# A nanobody against a GNAT family N-acetyltransferase

The starting design is a 125-residue nanobody that meets its target, a GNAT family N-acetyltransferase from Roseobacteraceae, with all three CDR loops. Every structure and outcome here is a computational prediction, untested at the bench.

Target sequence: MKLRPLTHKDARACYALFHRTVHGGTGAFYDAAQRAAWAPALPHASDAALETWAERLTAGFSVCATRWGRIRGFFTMGHDGHIDFAYVALEEMGKGTAGRLYEACEAEARRLGLSHMETEASHLARRFFERRGWTVVARQTVIRDSVGIENFRMEKHLKRP

Starting nanobody: QVQLQESGGGLVQAGGSLRLSCAASGHTYSILRVGWFRQAPGKEREFVGAIFWGRGKTSYADSVKDRFTISRDNAKNTVYLEMNNLKPEDTAVYYCAAQSLRPWPSGLDPDWDYWGQGTQVTVSS

Co-folded model of the target and the binder:
């Protein structure tokens, strides 16, 4: 397992991982309509959506975990300490991959001198962040394609070293 | 949370040039893309062009390709629209707008959630 930054060339692999993880891993909390609104199929006829996705992945700090040259998980964080994406392959769940990716994000936030971090977590991701000292500050619903999708705004305060 | 302010509009003769500015403030780390739109009297708002905040890739509507250039100055959080060889049909109120990375889920084609007030451009024949 090796960690490295994302590049634009990783966009399609990351989207495939994201799509598979949402549709295969969140059914305990989200129904099929919610999963389709959250992670829609990538349009075949347009490179614009893939380009937009690539820009979102590389807008700030990024880290991915690889095995045999294949992406197994990725996290992204804005330079303000906001974790935007946090996904691991279904096969990597429970193996510490997400924890390593998270620790890279927190280390970067501390290197930048930030006093706190933020995210919007799904029901599944909420427990991951709570185990790492994050707290829920708001429960909210985002509307996509007329479908309500619940998430939790969460934060963690960073103490000085 | 993002605020946008246009400036630089005015009256110009056909064939002339004008540069518009879009100053961004607030949570600028959330900006994915800044776009320019325009609306002539009695017409629907139309896309002019856009630039990605991070890597600076640009795109343009066919009607303005090769005449308009979008650029940005990261230090000033400002995006520019340089308009050359202006034509009377370019007369419109010009708006800048921003797409945000946040909050998720934002979908594959994020909305233009933030808008400036607009600046008038008038091209006389």
């Amino acid at each position: 397992m090796k960690l490295r930054p994302l590049t634009h060339k990783d966009a399609r692999a990351c989207y495939a991982l994201f799509h598979r993880t949402v549709h295969g891993g969140t059914g305990a909390f989200y129904d099929a309509a919610q999963r389709a609104a959250w992670a829609p199929a990538l349009p075949h006829a347009s490179d614009a959506a893939l380009e937009t996705w690539a820009e979102r992945l590389t807008a700030g700090f990024s880290v991915c975990a690889t095995r045999w040259g294949r992406i197994r998980g990725f996290f992204t964080m804005g330079h303000d300490g906001h974790i935007d994406f946090a996904y691991v392959a279904l096969e990597e769940m429970g193996k510490g991959t997400a924890g390593r990716l998270y620790e890279a994000c927190e280390a970067e936030a501390r290197r930048l001198g930030l006093s706190h971090m933020e995210t919007e977590a799904s029901h599944l991701a909420r427990r991951f962040f709570e185990r790492r000292g994050w707290t829920v500050v708001a429960r909210q619903t985002v509307i996509r394609d007329s479908v309500g999708i619940e998430n939790f705004r969460m934060e963690k305060h960073l103490k000085r070293p | 949370q993002v605020q946008l302010q246009e400036s630089g509009g005015g009256l110009v003769q056909a064939g002339g040039s004008l540069r518009l500015s879009c100053a961004a403030s607030g949570h600028t780390y959330s900006i994915l893309r800044v776009g320019w739109f325009r609306q002539a009297p009695g017409k629907e708002r139309e896309f002019v062009g856009a630039i990605f905040w991070g890597r600076g890739k640009t795109s343009y509507a066919d009607s303005v390709k090769d005449r308009f250039t979008i650029s940005r100055d990261n230090a000033k959080n400002t995006v520019y629209l340089e308009m050359n060889n202006l034509k009377p049909e370019d007369t419109a109120v010009y708006y800048c707008a921003a797409q945000s990375l946040r909050p998720w889920p934002s979908g594959l084609d994020p909305d233009w959630d933030y808008w400036g007030q607009g600046t008038q451009v008038t091209v006389s024949s």

Numbering runs sequentially along each chain, without an antibody scheme. In CDR1, Tyr29 rests against target His79 and Asp80, and Leu32 against Glu55 and Arg56. CDR2 addresses the same helix: Phe52 covers target Glu51, Thr52 and Glu55, Lys57 pairs with Glu51, and Arg55 reaches over to His8. From CDR3, Arg102 forms salt bridges with target Asp80 and Asp84, Trp104 lies among Trp38, Ser122 and Asn151, and Leu108 meets Tyr15 and the loop around Leu42.

## F52I/S106G

F52I/S106G is predicted to destabilize the complex severely. Isoleucine offers the target helix less surface than Phe52, while glycine loosens CDR3 at a serine that only grazes target Arg56 and Arg144. No reliable pose emerges to show which matters.

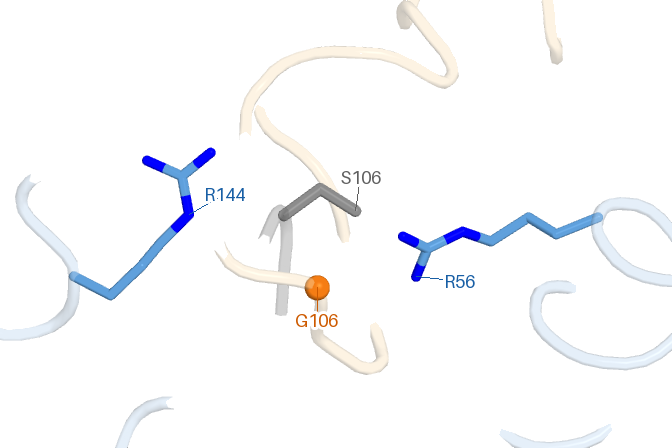
S106G laid onto the earlier pose near target Arg56 and Arg144, with the old side chain gray, the new one orange and target residues blue. In every panel, a dashed line is a polar contact in that particular model; some don't hold up in repeat predictions, and the text doesn't count them.

## Y29G/L32I/L101Y

The prediction for Y29G/L32I/L101Y is a less stable complex. Gly29 gives up the ring that lay against target His79 and Asp80, and both leucines touching target Arg56 change shape. The placement is too uncertain to trace new contacts.

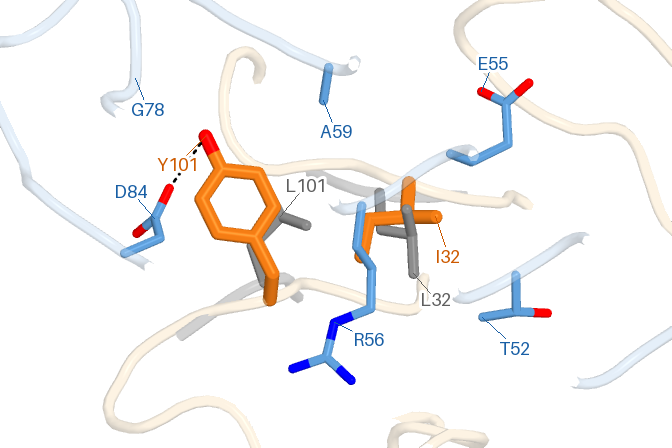
L101Y and L32I with target Thr52, Glu55, Arg56 and Ala59.

## Y29K/G107D/L108Y

Y29K/G107D/L108Y is predicted to be strongly destabilizing. Besides removing the Tyr29 ring, it adds a charge to Gly107, whose backbone bonded to target Arg56, and enlarges Leu108 beside target Tyr15 and Leu42. Crowding is plausible, but there is no trustworthy pose to check.

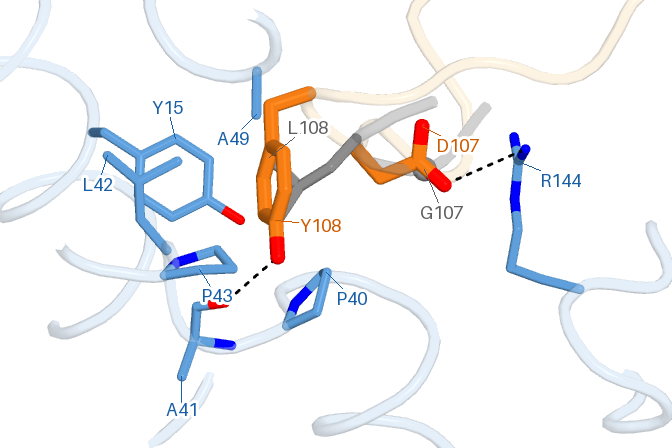
L108Y and G107D with target Tyr15, Pro40, Leu42 and Pro43.

## F52S/W104F

With F52S/W104F, predicted stability falls sharply. Ser52 cannot cover the helix as phenylalanine did, and Phe104 offers target Trp38 and Asn151 a smaller ring. Lost packing may be responsible, though the model settles on no clear arrangement.

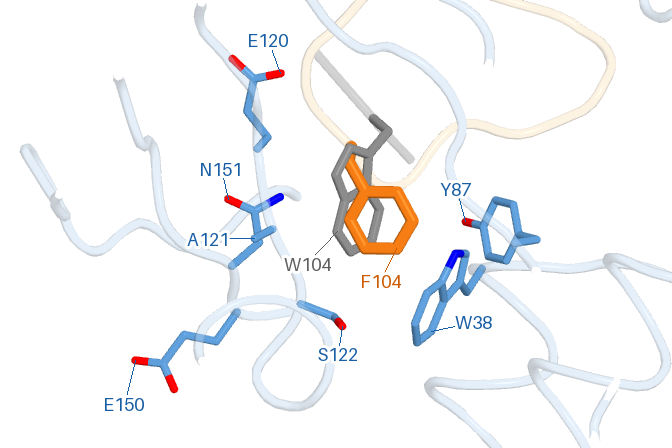
W104F with target Trp38, Ala121, Ser122 and Asn151.

## G54S/P105G

G54S/P105G is predicted to stabilize the complex and becomes the best design so far. Ser54 in CDR2 merely brushes target Glu55 and Ala59. In CDR3, Pro105 hardly touched target Trp38 and Arg144, whereas Gly105 hydrogen-bonds through its backbone to target Arg56, as Leu101 and Pro103 now do too.

Removing the proline ring probably lets the loop turn its carbonyls toward the arginine, although Ser54 may contribute. Along the way, Tyr29 loses target Asp80 and Leu108 loses Pro40.

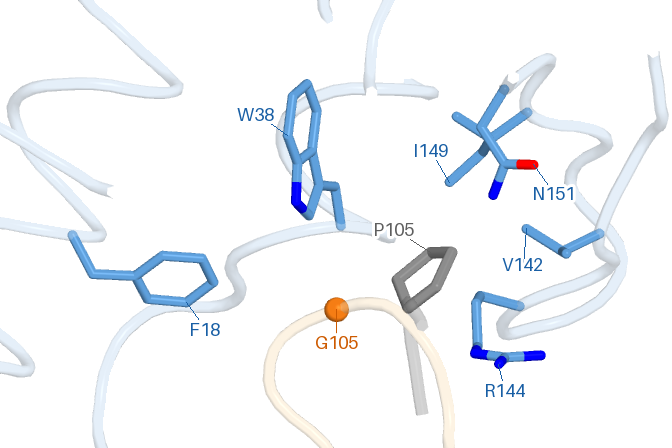
P105G with target Phe18, Trp38, Val142 and Arg144.

## S106G/D113E

S106G/D113E leaves predicted stability essentially unchanged and is not kept. Ser106 by now nestles against target Tyr15, Phe18 and Pro40, with backbone bonds to Trp38 and Arg56. Glycine retains only the Trp38 bond, and new CDR2 backbone bonds to target Glu55 may compensate. Neither acid at binder position 113 engages the target.

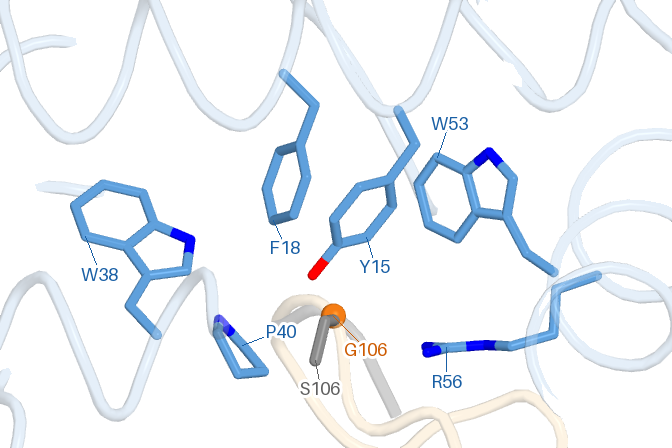
S106G with target Tyr15, Phe18, Trp38, Pro40 and Arg56.

## F52R/R55N

A large predicted destabilization follows F52R/R55N. Binder Arg55 had a hydrogen bond to target His8 and a salt bridge to Glu55, and asparagine is both shorter and uncharged. Arg52 evidently does not make up for the pair of losses, and the pose becomes unreliable.

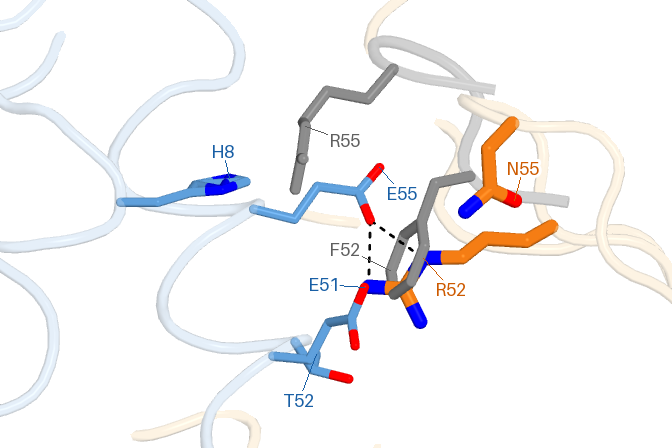
F52R and R55N with target His8, Glu51, Thr52 and Glu55.

## S106N/L108I/D113E

S106N/L108I/D113E is predicted to destabilize the complex greatly. Asn106 loses the serine's packing and backbone bonds, and neighboring Gly105 lets go of target Arg56. Ile108 keeps target Tyr15 and Ala49 but misses Leu42, while Glu113 stays clear. The turn may lack room for asparagine, though the leucine change could also be costly.

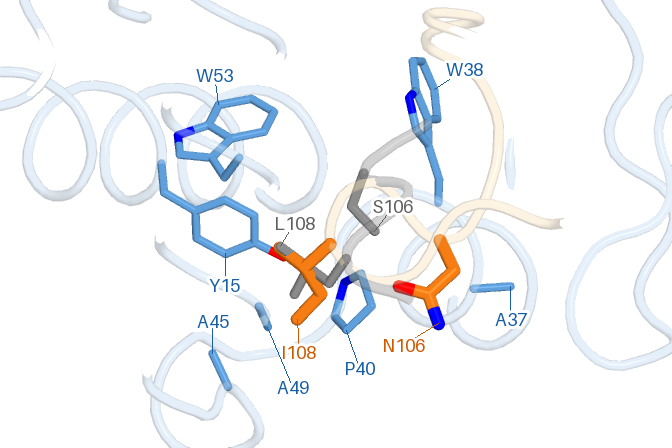
L108I and S106N with target Tyr15, Trp38, Pro40 and Ala49.

## F52I/S106G/D111K

F52I/S106G/D111K is predicted to stabilize the complex, and all three changes carry forward. Ile52 touches only target Glu55, and binder Arg33 gains a hydrogen bond to target Thr52, perhaps using space the ring vacated. Gly106 keeps the backbone bond to target Trp38, and position 111 makes no lasting contact with either charge.

F52I/S106G fared badly in the starting design. The difference must lie with Ser54, Gly105 or Lys111, so a change has to be judged in its context.

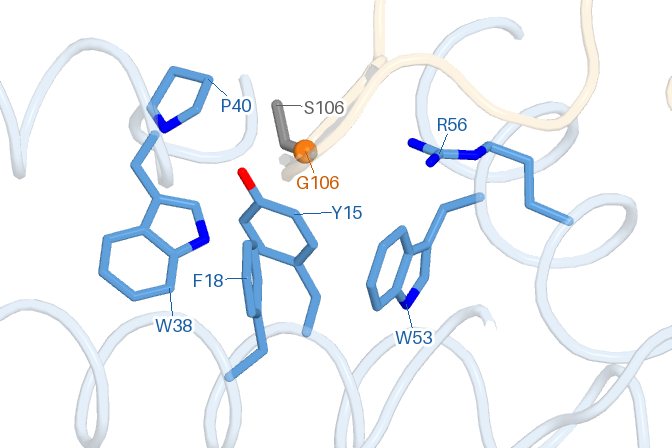
S106G with target Tyr15, Phe18, Trp38 and Pro40.

## D109N/D113E

Predicted stability holds level with D109N/D113E, so the best design so far stands. One CDR3 acid is neutralized and another lengthened, but neither position engages the target before or after.

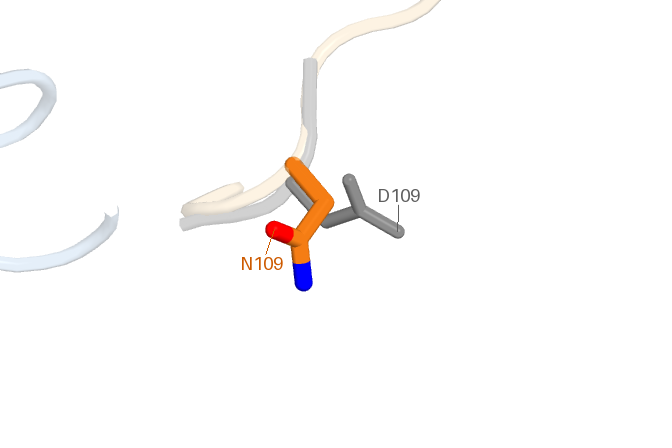
D109N, with no target residue near enough to draw.

## S100N/D113E

S100N/D113E is predicted to make the complex more stable and is carried forward. Neither CDR3 position has a persistent target contact, so the interface does not explain the gain. Glu113 has already appeared in designs that changed little, which hints at Asn100 without isolating it.

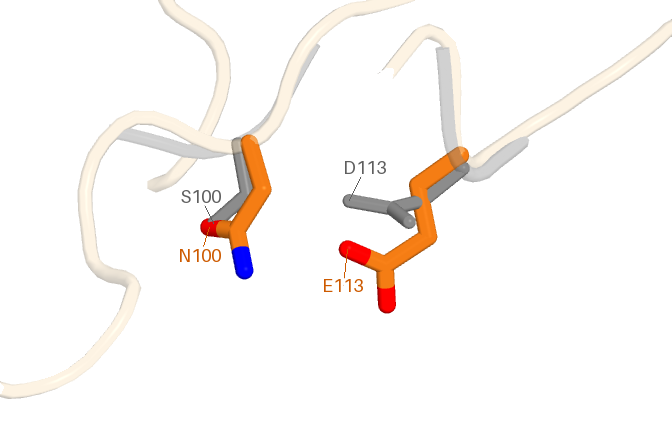
S100N and D113E, with no target residue near enough to draw.

## L32I/R55Y/G106D

For L32I/R55Y/G106D, the predicted destabilization is severe. Leu32 was only lightly engaged, but Tyr55 cannot reproduce the salt bridge to target Glu55, and Asp106 adds bulk and charge where the backbone meets target Trp38. Without a dependable pose, these remain suspicions.

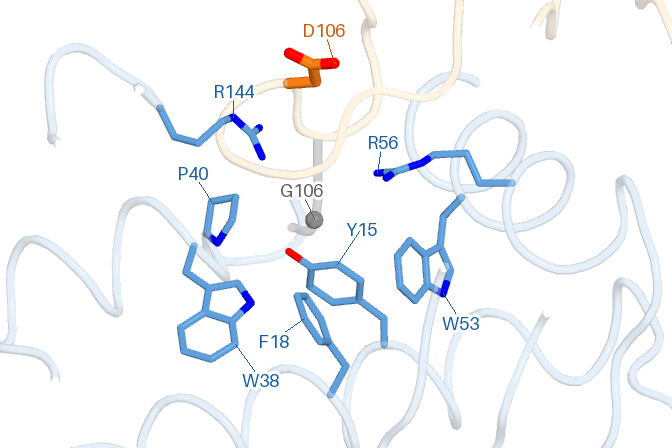
G106D laid onto the earlier pose, with target Tyr15, Phe18, Trp38 and Pro40.

## I52F/G105P

Restoring two starting residues with I52F/G105P is predicted to destabilize the complex heavily. Phe52 regains target Glu51, while binder Arg33 loses both its salt bridge to that glutamate and its bond to Thr52. Pro105 lies against target Trp38, Arg144 and Ile149, but its bond to Arg56 is gone, as is the bond from Gly106 to Trp38.

Phe52 was tolerated alongside Gly105 and Gly106 earlier, so the proline is the likelier cause.

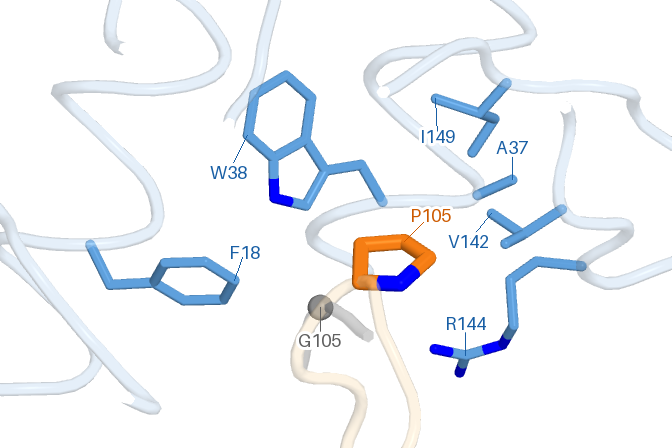
G105P with target Trp38, Val142, Arg144 and Ile149.

## R102E/G105D

R102E/G105D brings a steep drop in predicted stability, and no convincing pose. Glu102 puts a negative charge where arginine paired with target Asp80 and Asp84, which should be repulsive. Asp105 may also disturb the turn that binds target Arg56.

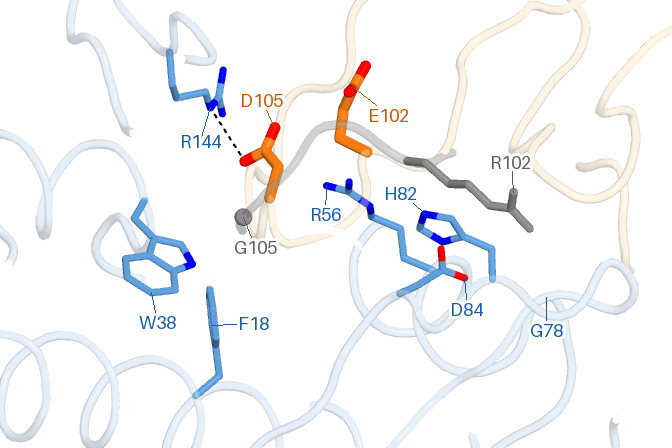
G105D and R102E with target Trp38, Arg56, His82 and Asp84.

## L32F/R102H

L32F/R102H is predicted to leave the complex much less stable. Phe32 packs more fully against target Glu55 and Arg56, but adjacent Arg33 loses target Glu51 and Thr52. His102 still touches target His82 and hydrogen-bonds to Asp84, yet both salt bridges vanish. Extra packing appears to be a poor exchange for these charge pairs.

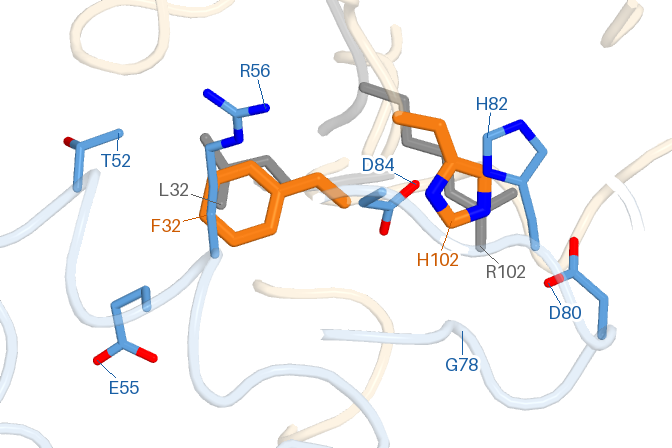
R102H and L32F with target Glu55, Arg56, Asp80, His82 and Asp84.

## R33N/G105L

With R33N/G105L, the complex is predicted to be strongly destabilized. Asn33 no longer holds target Glu51 or Thr52, although binder Arg55 takes over pairing with Glu51. Leu105 trades the backbone bond to target Arg56 for contact with Trp38, Val142 and Arg144, and Trp104 loses Val142. As with proline, filling this space seems to cost the loop its hydrogen bonding.

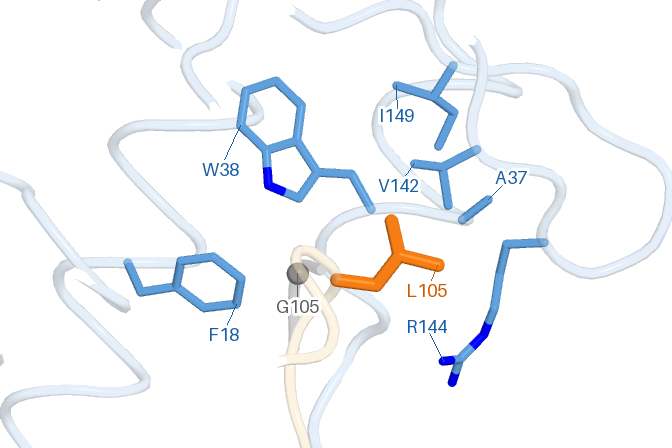
G105L with target Trp38, Val142, Arg144 and Ile149.

## I52R/P103W

I52R/P103W is predicted to destabilize the complex despite several new contacts. Arg52 forms a salt bridge with target Glu55, and Trp103 reaches target Thr52 while keeping its backbone bond to Arg56. However, binder Arg33 loses target Glu51 and Thr52, possibly displaced by the two larger side chains.

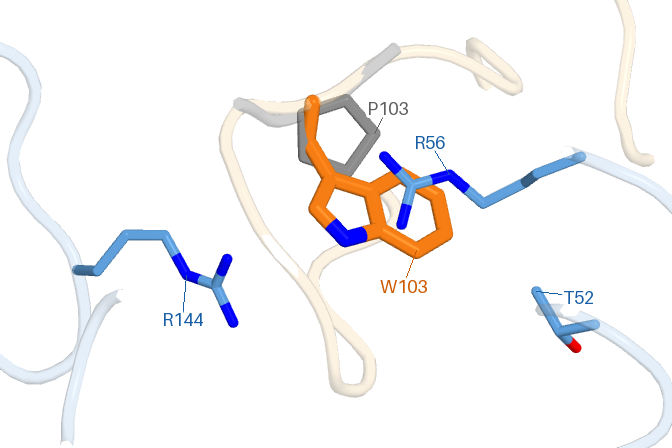
P103W with target Thr52, Arg56 and Arg144.

## I52M/W104F

I52M/W104F lowers the predicted stability of the complex. Met52 extends to target Glu51, and binder Arg33 loses its salt bridge there. Phe104 retains target Trp38, Val142 and Ile149 but gives up Ser122, Asn151 and the hydrogen bonds to Arg144 and the Glu120 backbone. Phenylalanine lacks the indole NH that probably supplies the Glu120 bond, though either change could account for the decline.

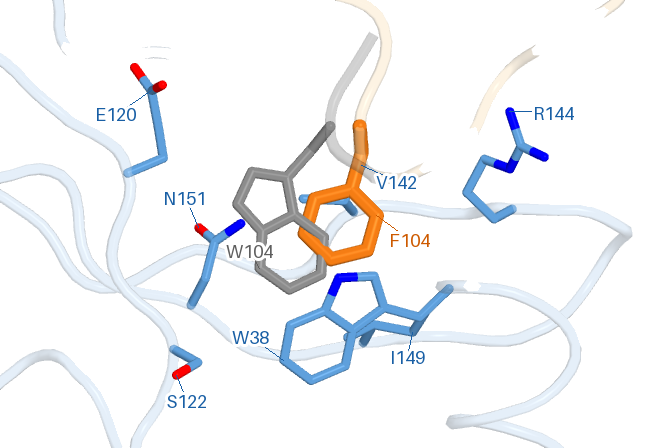
W104F with target Trp38, Glu120, Ser122, Val142 and Asn151.

## The resulting design

The best design overall carries F52I/G54S/S100N/P105G/S106G/D111K/D113E. It is predicted to form a far more stable complex than the start, with a confidently modelled interface.

Final nanobody: QVQLQESGGGLVQAGGSLRLSCAASGHTYSILRVGWFRQAPGKEREFVGAIIWSRGKTSYADSVKDRFTISRDNAKNTVYLEMNNLKPEDTAVYYCAAQNLRPWGGGLDPKWEYWGQGTQVTVSS

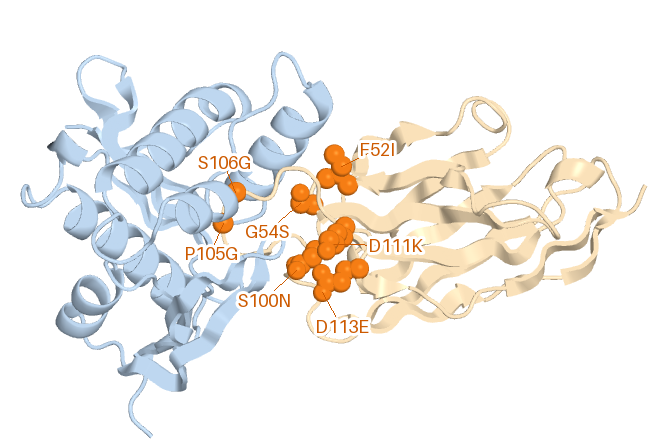
The whole final complex, with the target pale blue, the binder pale orange and side chains that differ from the start as orange spheres.

## What this target wants from a binder

The predictions favor a CDR3 that wraps its backbone around target Arg56, with hydrogen bonds from binder positions 101, 103, 105 and 107. Glycine suits 105, and 106 does best with glycine or serine, which keep the backbone bond to target Trp38. Flanking this turn, Trp104 fills the site between target Trp38, Val142, Ile149 and Asn151, and Leu108 covers Tyr15, Leu42, Ala49 and Trp53.

They also favor positive side chains opposite the target's acids: binder Arg102 for Asp80 and Asp84, Arg33 and Lys57 for Glu51, and Arg55 for Glu55. Tyr29 supplies a ring against target His79 and Asp80, and a compact isoleucine at binder position 52 appears to leave Arg33 room once CDR3 has been remodelled.

The predictions argue against replacing those arginines, crowding Arg33, shrinking Trp104, or putting larger side chains in the glycine turn. Because the changes came in groups, these preferences are inferred from recurring patterns, and none rests on a single change tested alone.